A nanobody against a putative Se/S carrier protein-like domain

An arginine stood on one of the target's strands, a long, positively charged side chain just ahead of a threonine, an isoleucine and a proline. That stretch belonged to the binding site on a putative Se/S carrier protein-like domain-containing protein from Bacillota, and our binder was a nanobody. Every structure and binding effect here was computed, not measured.

The target: MKEKQFGVITFKSTHYAIKGDLIFKEHNINYRTIPTPREITRSCGLAIKFDLEDTDLVRDIIEKNQLTVEGIFKLIKDDQGYKAEKLN

The starting nanobody: QVQLVESGGGLVQPGGSLRLSCAASGINFKIVDMGWYRQAPGKQRELVARSFLTGRTEYADSVKGRFTISRDNDKSTVYLQMNSLKPEDTAVYYCNILVFTVDDDDEYESWGQGTQVTVSS

Co-folded model of the target and the binder:
Amino acid sequence: MKEKQFGVITFKSTHYAIKGDLIFKEHNINYRTIPTPREITRSCGLAIKFDLEDTDLVRDIIEKNQLTVEGIFKLIKDDQGYKAEKLN
Amino acid sequence: QVQLVESGGGLVQPGGSLRLSCAASGINFKIVDMGWYRQAPGKQRELVARSFLTGRTEYADSVKGRFTISRDNDKSTVYLQMNSLKPEDTAVYYCNILVFTVDDDDEYESWGQGTQVTVSS
């Protein structure tokens, strides 16, 4: 079965999520701004989905642009739904 | 479950204007991306404009400066204002929404039935 896993960037507020959307639009990566998955506790309503293969690039983009994020997570789907693991 | 109904199409002369509407039911507009696509006879369906859930918009190069997408979340309606219409804009215009969930393969699309726009002298 093809894996159903992806990265998610979370933010403290919608303000930071919108800044993130603008920043990632200008970079050549596969991303999308989505409603925050409910598997991630206490975050604002918007998050950024990205391909896990791009995790290091995503971290570089965040650091280079001084984007304030709350956390970066890996979501993995198994037979019982999605589970979230925080990435360092 | 999601129903999309386009309206506002018609016959217009070159240089004219039309405003398309797409009324939606069964969905929360705050959690979706929306768009307008068009398909002329014998051609593939192509993106015209998108409205992202963040408020950002995108346009096909062929319509930039002439078309404006907008949404009214309270009325569950998305609009396409089309100005300076050209014969090349003749097509069936479709409203589209893209719903993002993590439960059902992350996303699915819903399409309206289409509304005809004809630009001819």

I number each chain sequentially, without an antibody scheme. That arginine was the target's Arg32, and the nanobody's CDR3 loop lay against it. CDR2 reached the target's helical Asp21 and Lys25, while CDR1 touched its Pro35. In each round, a script made swaps in the best nanobody so far, which I call the reference.

Introduced into the starting binder, L53I+E58D was a predicted improvement for binding. In CDR2, Leu53 had rested on the target's Thr33 and Leu46, and isoleucine, branching closer to the backbone, added Ile34 and Pro35. Glu58 had only grazed the target's Lys25, whereas aspartate formed a salt bridge with it. Either swap could have helped, and both entered the reference.

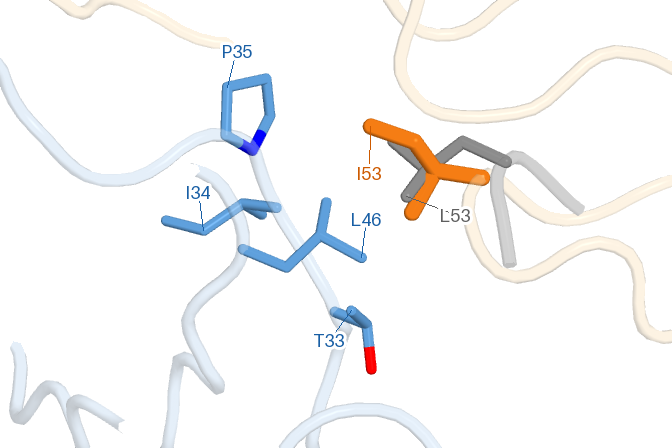
L53I beside the target's Thr33, Ile34, Pro35 and Leu46, with the old side chain gray, the new one orange and target residues blue. Throughout, dashed lines are the polar contacts of just the one model drawn; a bond that most other predictions lack is treated as absent in the text.

The way I saw the prediction, T54P+R56L was a heavy loss for binding. In CDR2, Thr54 had hydrogen-bonded to the target's Asp21, while Arg56 made a salt bridge to that aspartate and a hydrogen bond to the target's Tyr31. Neither proline nor leucine can supply those bonds, a plausible reason why no reliable pose emerged.

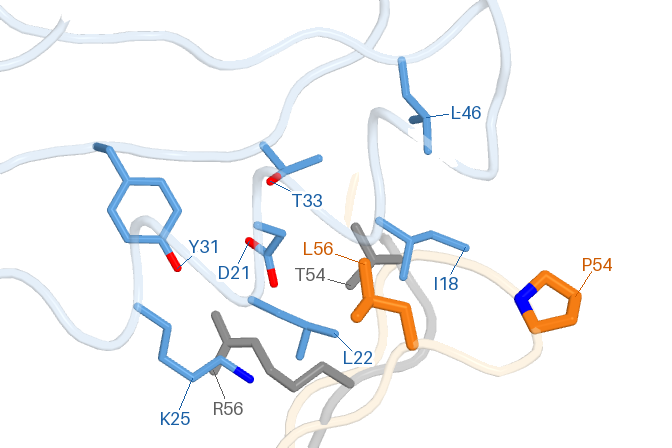
T54P+R56L near the target's Asp21, Lys25, Tyr31 and Thr33.

For F100W+D103Y, the computed binding outlook was negative. In CDR3, Phe100 had covered the target's Ile34, Pro35 and Pro37, and the bulkier tryptophan kept Ile34 but traded the prolines for Lys49. Tyr103 hydrogen-bonded to the backbone of the target's Arg38, which Asp103 had hardly reached. The pose moved, and the binder's Glu107 lost its salt bridge to Lys49. Perhaps the larger rings fitted poorly.

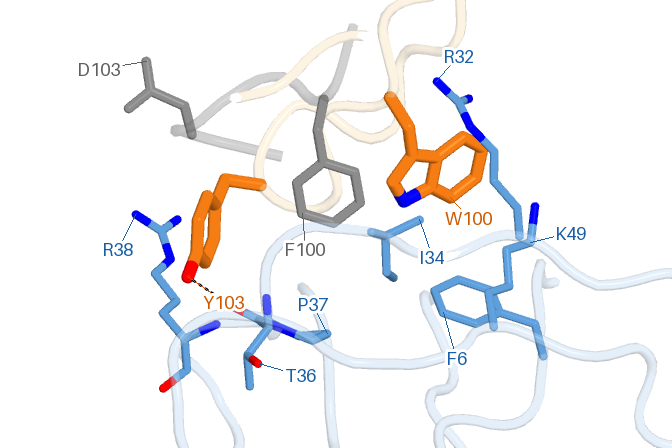
F100W+D103Y with the target's Ile34, Pro37, Arg38 and Lys49.

The modelled binding verdict on D33N+L98D was much worse. Asparagine at position 33 of CDR1 gave up a salt bridge to the target's Arg32, and aspartate at position 98 of CDR3 made one where leucine had lain against that arginine. I suspect that relocating the charge could not repay the lost nonpolar packing.

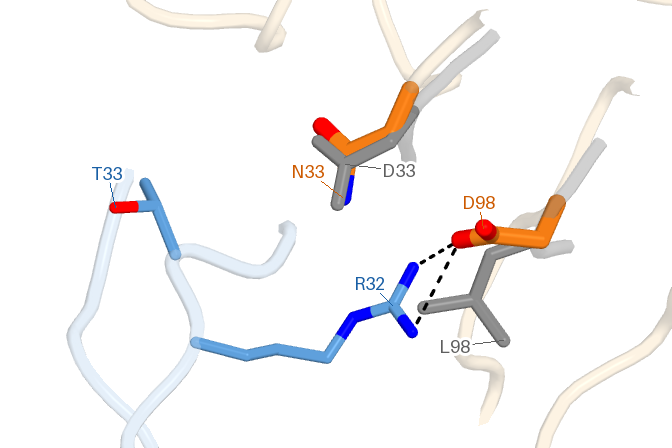
D33N+L98D at the target's Arg32 and Thr33.

Following T54P+R56N, the complex was predicted to be far less stable, and it had no trustworthy pose. Asparagine is polar, but lacks the reach and charge that Arg56 had offered the target's Asp21. Proline again removed the Thr54 hydroxyl, so I could not separate the two losses.

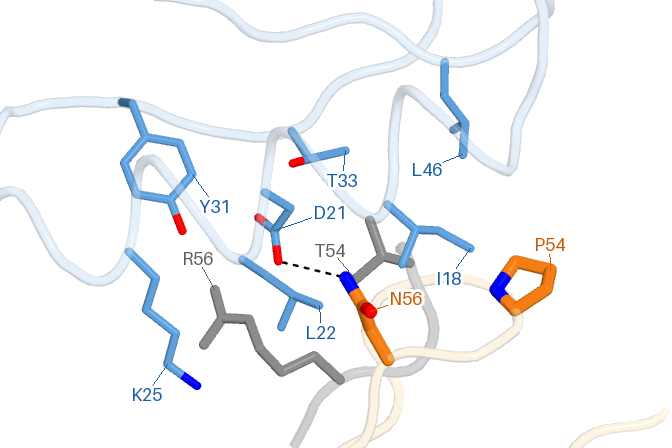
T54P+R56N near the target's Asp21, Lys25, Tyr31 and Thr33.

Introduced into the reference, I53V+D105V was a major predicted setback. Valine shortened the side chain that had spanned the target's Thr33, Ile34, Pro35 and Leu46. In CDR3, Asp105 had leaned on the target's Tyr82 and made a backbone hydrogen bond to it. The variant could not be placed with confidence, leaving no new contacts to explain the drop.

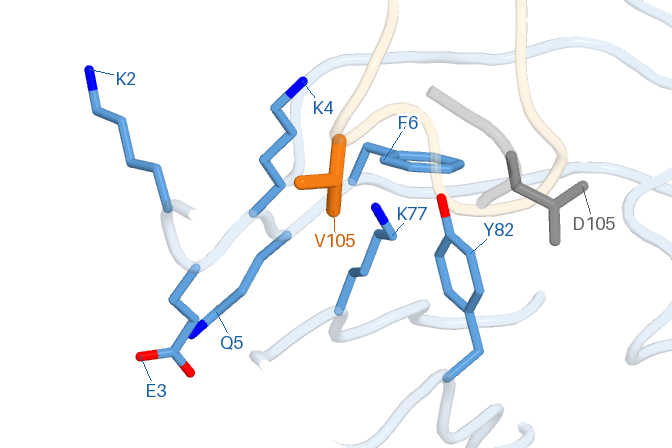
D105V near the target's Lys4, Lys77 and Tyr82, with the variant laid onto the earlier design's pose.

As I read the model, F100P was a gain for binding. Proline kept the target's Ile34, left Pro35 and Pro37, and met Arg32. The pose shifted, and the binder's Asp105 left Tyr82 and the like-charged Glu39, while its Val102 gained the target's Phe6 and Ile34 and a backbone hydrogen bond to Lys49. Proline restricts the backbone, so it may have held CDR3 in a better shape. This became the reference.

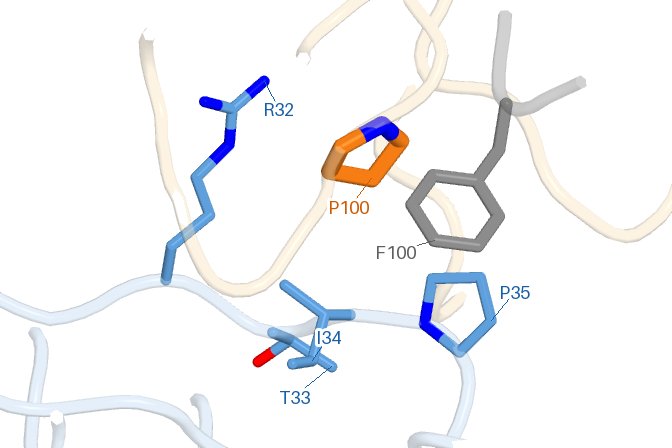
F100P beside the target's Arg32, Ile34 and Pro35, with the old binder laid onto the new pose.

The predicted outlook for I31L+D58K was roughly neutral. In CDR1, leucine sat on the target's Pro35 just as isoleucine had. Asp58 was only brushing the target's Lys25 in this pose, and lysine found no lasting partner, so apparently little was at stake. The reference stayed.

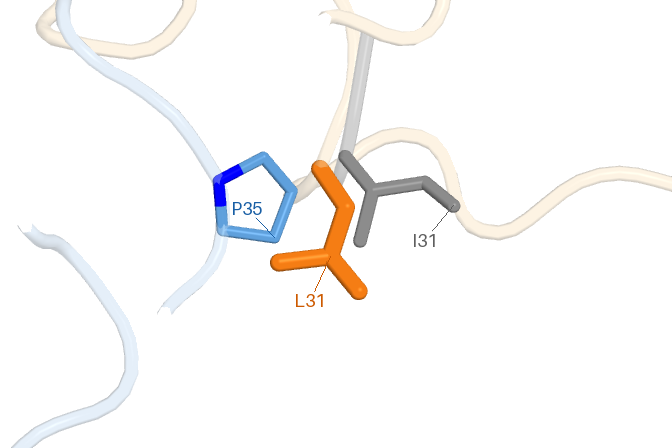
I31L against the target's Pro35.

With D104P+E107D in CDR3, the computed verdict was improved binding. Position 104 exchanged a salt bridge to the target's Lys49 for a proline lying against Arg32, and the shorter acid at 107 kept its salt bridge to that arginine. The binder's Thr101 added a backbone hydrogen bond to Arg32, although Pro100 left it and Val102 lost its bond to Lys49. The loop may have closed more snugly around the arginine. Both swaps were carried forward.

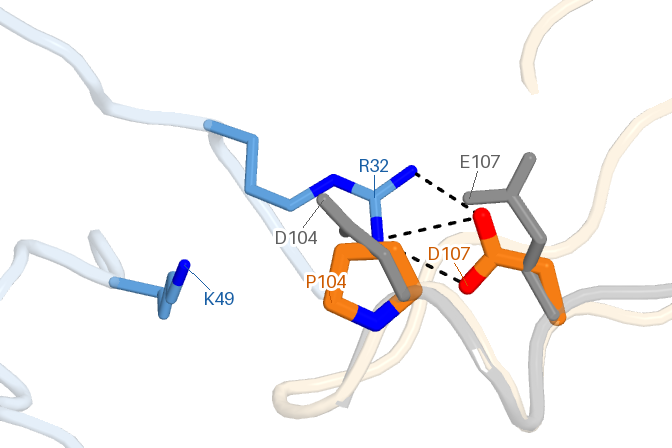
D104P+E107D with the target's Arg32 and Lys49.

Following I53M+P100L, the modelled complex was less stable. Methionine kept all that Ile53 had touched and added the target's Ile34, but Leu100 abandoned Ile34 and Pro35 for Arg32. The binder's Arg56 also lost its hydrogen bond to Tyr31. Both new residues are more flexible, which may have outweighed methionine's extra reach.

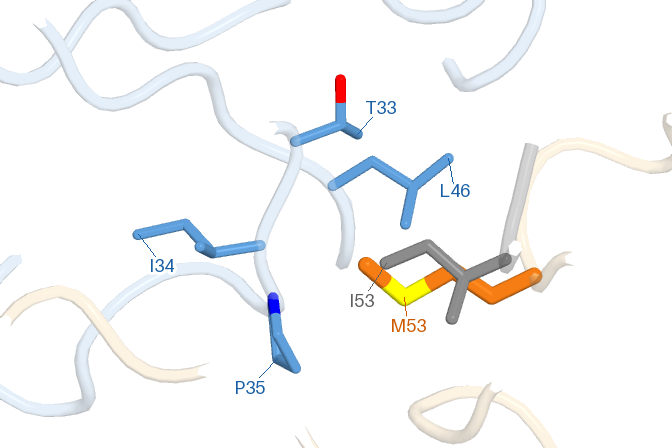
I53M beside the target's Thr33, Ile34, Pro35 and Leu46.

Introduced into this binder, R56Y+D107E was an expected setback. Tyrosine still lay on the target's Lys25 but lost arginine's bonds to Asp21 and Tyr31, and the binder's Thr54 let go of Asp21's side chain as a hydrogen-bond partner. Glu107 kept the salt bridge to the target's Arg32, although Thr101 lost its backbone bond there. Either loop could have borne the cost.

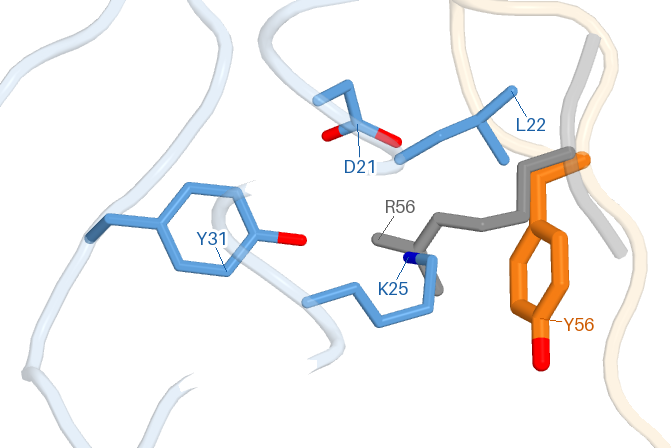
R56Y among the target's Asp21, Leu22, Lys25 and Tyr31.

The way I saw it, I53V alone was a predicted loss. With one carbon fewer, valine retained the target's Leu46 but fell short of Thr33 and Pro35, and the neighboring Thr54 slipped off the target's Ile18. This patch seemed to need isoleucine's full length.

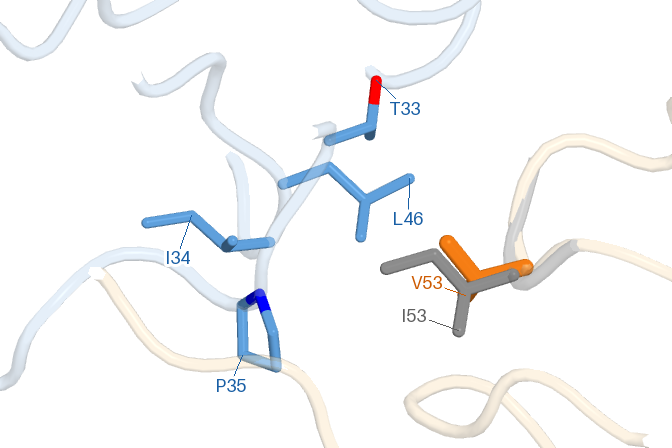
I53V beside the target's Thr33, Ile34, Pro35 and Leu46.

For R56D+P104A, the modelled outlook was negative. Asp56 gained a salt bridge to the target's Lys25, but put a negative charge beside Asp21, and the hydrogen bonds from positions 54 and 56 disappeared. Ala104 scarcely reached the target's Arg32, where proline had rested. Pairing with Lys25 apparently could not cover those losses.

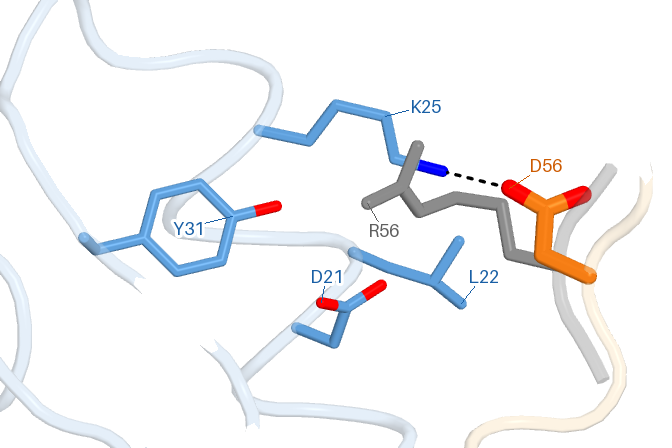
R56D among the target's Asp21, Leu22, Lys25 and Tyr31.

The predicted verdict on I31V+I53T was worse binding. Val31 only skimmed the target's Pro35, while the small, polar Thr53 lost Thr33 and Pro35 and hardly met Leu46. Trimming both isoleucines probably left this largely nonpolar surface poorly covered.

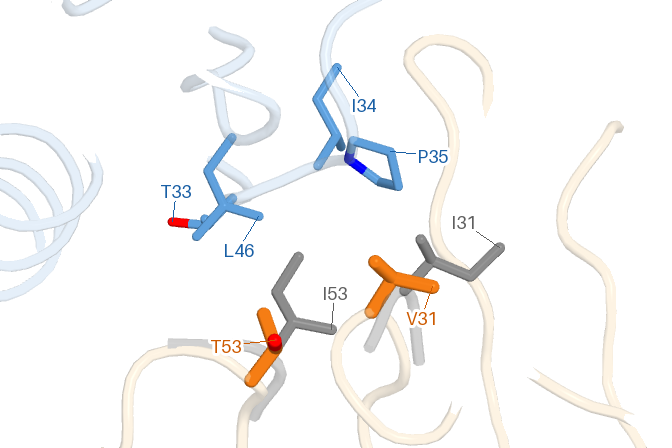
I31V+I53T with the target's Thr33, Ile34, Pro35 and Leu46.

Following D58Q+D103W, the complex was computed to be less stable. In the current reference, Asp58 paired with the target's Lys25, and Asp103 with Lys4 and Lys77. Glutamine made no steady contact, and tryptophan spread over the target's Leu75, Ile76 and Tyr82 as well as Lys4, Phe6 and Lys77, but had no charge to offer. The binder's Val102 also left Ile34 and Tyr82. Broader packing seemed a poor exchange for salt bridges.

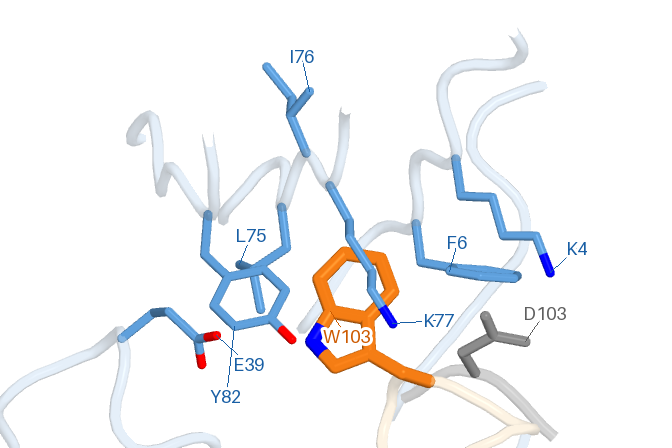
D103W among the target's Lys4, Phe6, Leu75, Lys77 and Tyr82.

Introduced into the reference, D103Y+D105L was a severe predicted setback. Both aspartates had paired with the target's Lys4, and Asp103 with Lys77 too. Tyrosine instead hydrogen-bonded to the target's Glu39 and lay on Tyr82, while leucine found no stable contact. The binder's Pro104 also came off Arg32. Removing both acids probably loosened the loop's hold on the lysines.

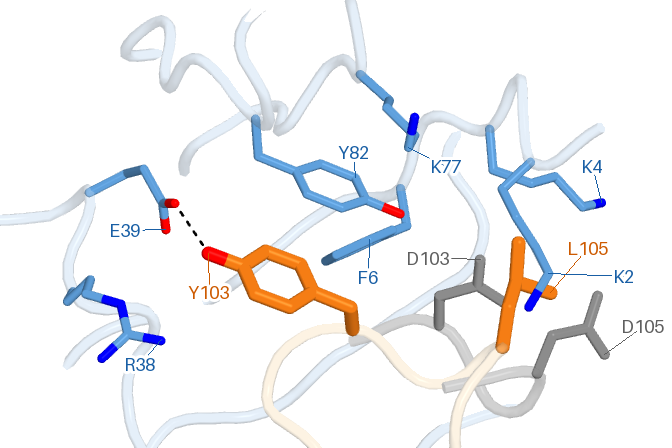
D103Y+D105L near the target's Lys4, Glu39, Lys77 and Tyr82.

The best design overall therefore carried L53I+E58D+F100P+D104P+E107D. It was predicted to bind far better than the start, with a confidently modelled interface.

Its sequence: QVQLVESGGGLVQPGGSLRLSCAASGINFKIVDMGWYRQAPGKQRELVARSFITGRTDYADSVKGRFTISRDNDKSTVYLQMNSLKPEDTAVYYCNILVPTVDPDDDYESWGQGTQVTVSS

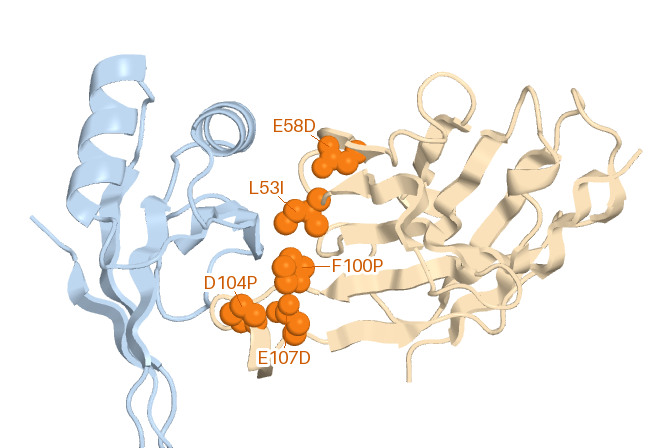
The whole final complex, with the target pale blue, the binder pale orange and side chains that differ from the start as orange spheres.

So what did this target want? In CDR2, the predictions favored isoleucine at 53 over the target's Thr33, Pro35 and Leu46, with a similarly sized nonpolar residue at CDR1 position 31 on Pro35. They favored a hydroxyl at 54 and an arginine at 56 facing the target's Asp21. Aspartate at 58 could pair with Lys25, though it looked less essential.

In CDR3, they favored proline at 100, the one gain traced to a single swap, and Val102 nestled among the target's Phe6, Ile34, Leu75 and Tyr82. The target's Arg32 was met by Pro104, the Thr101 backbone and Asp107, and its Lys4 and Lys77 by aspartates at 103, 105 and 106. Although most were tested only in pairs, the changes that the predictions counted against were shrinking position 53, replacing Arg56, putting proline at 54 or an acid at 98, and trading the loop's aspartates for aromatic or greasy side chains.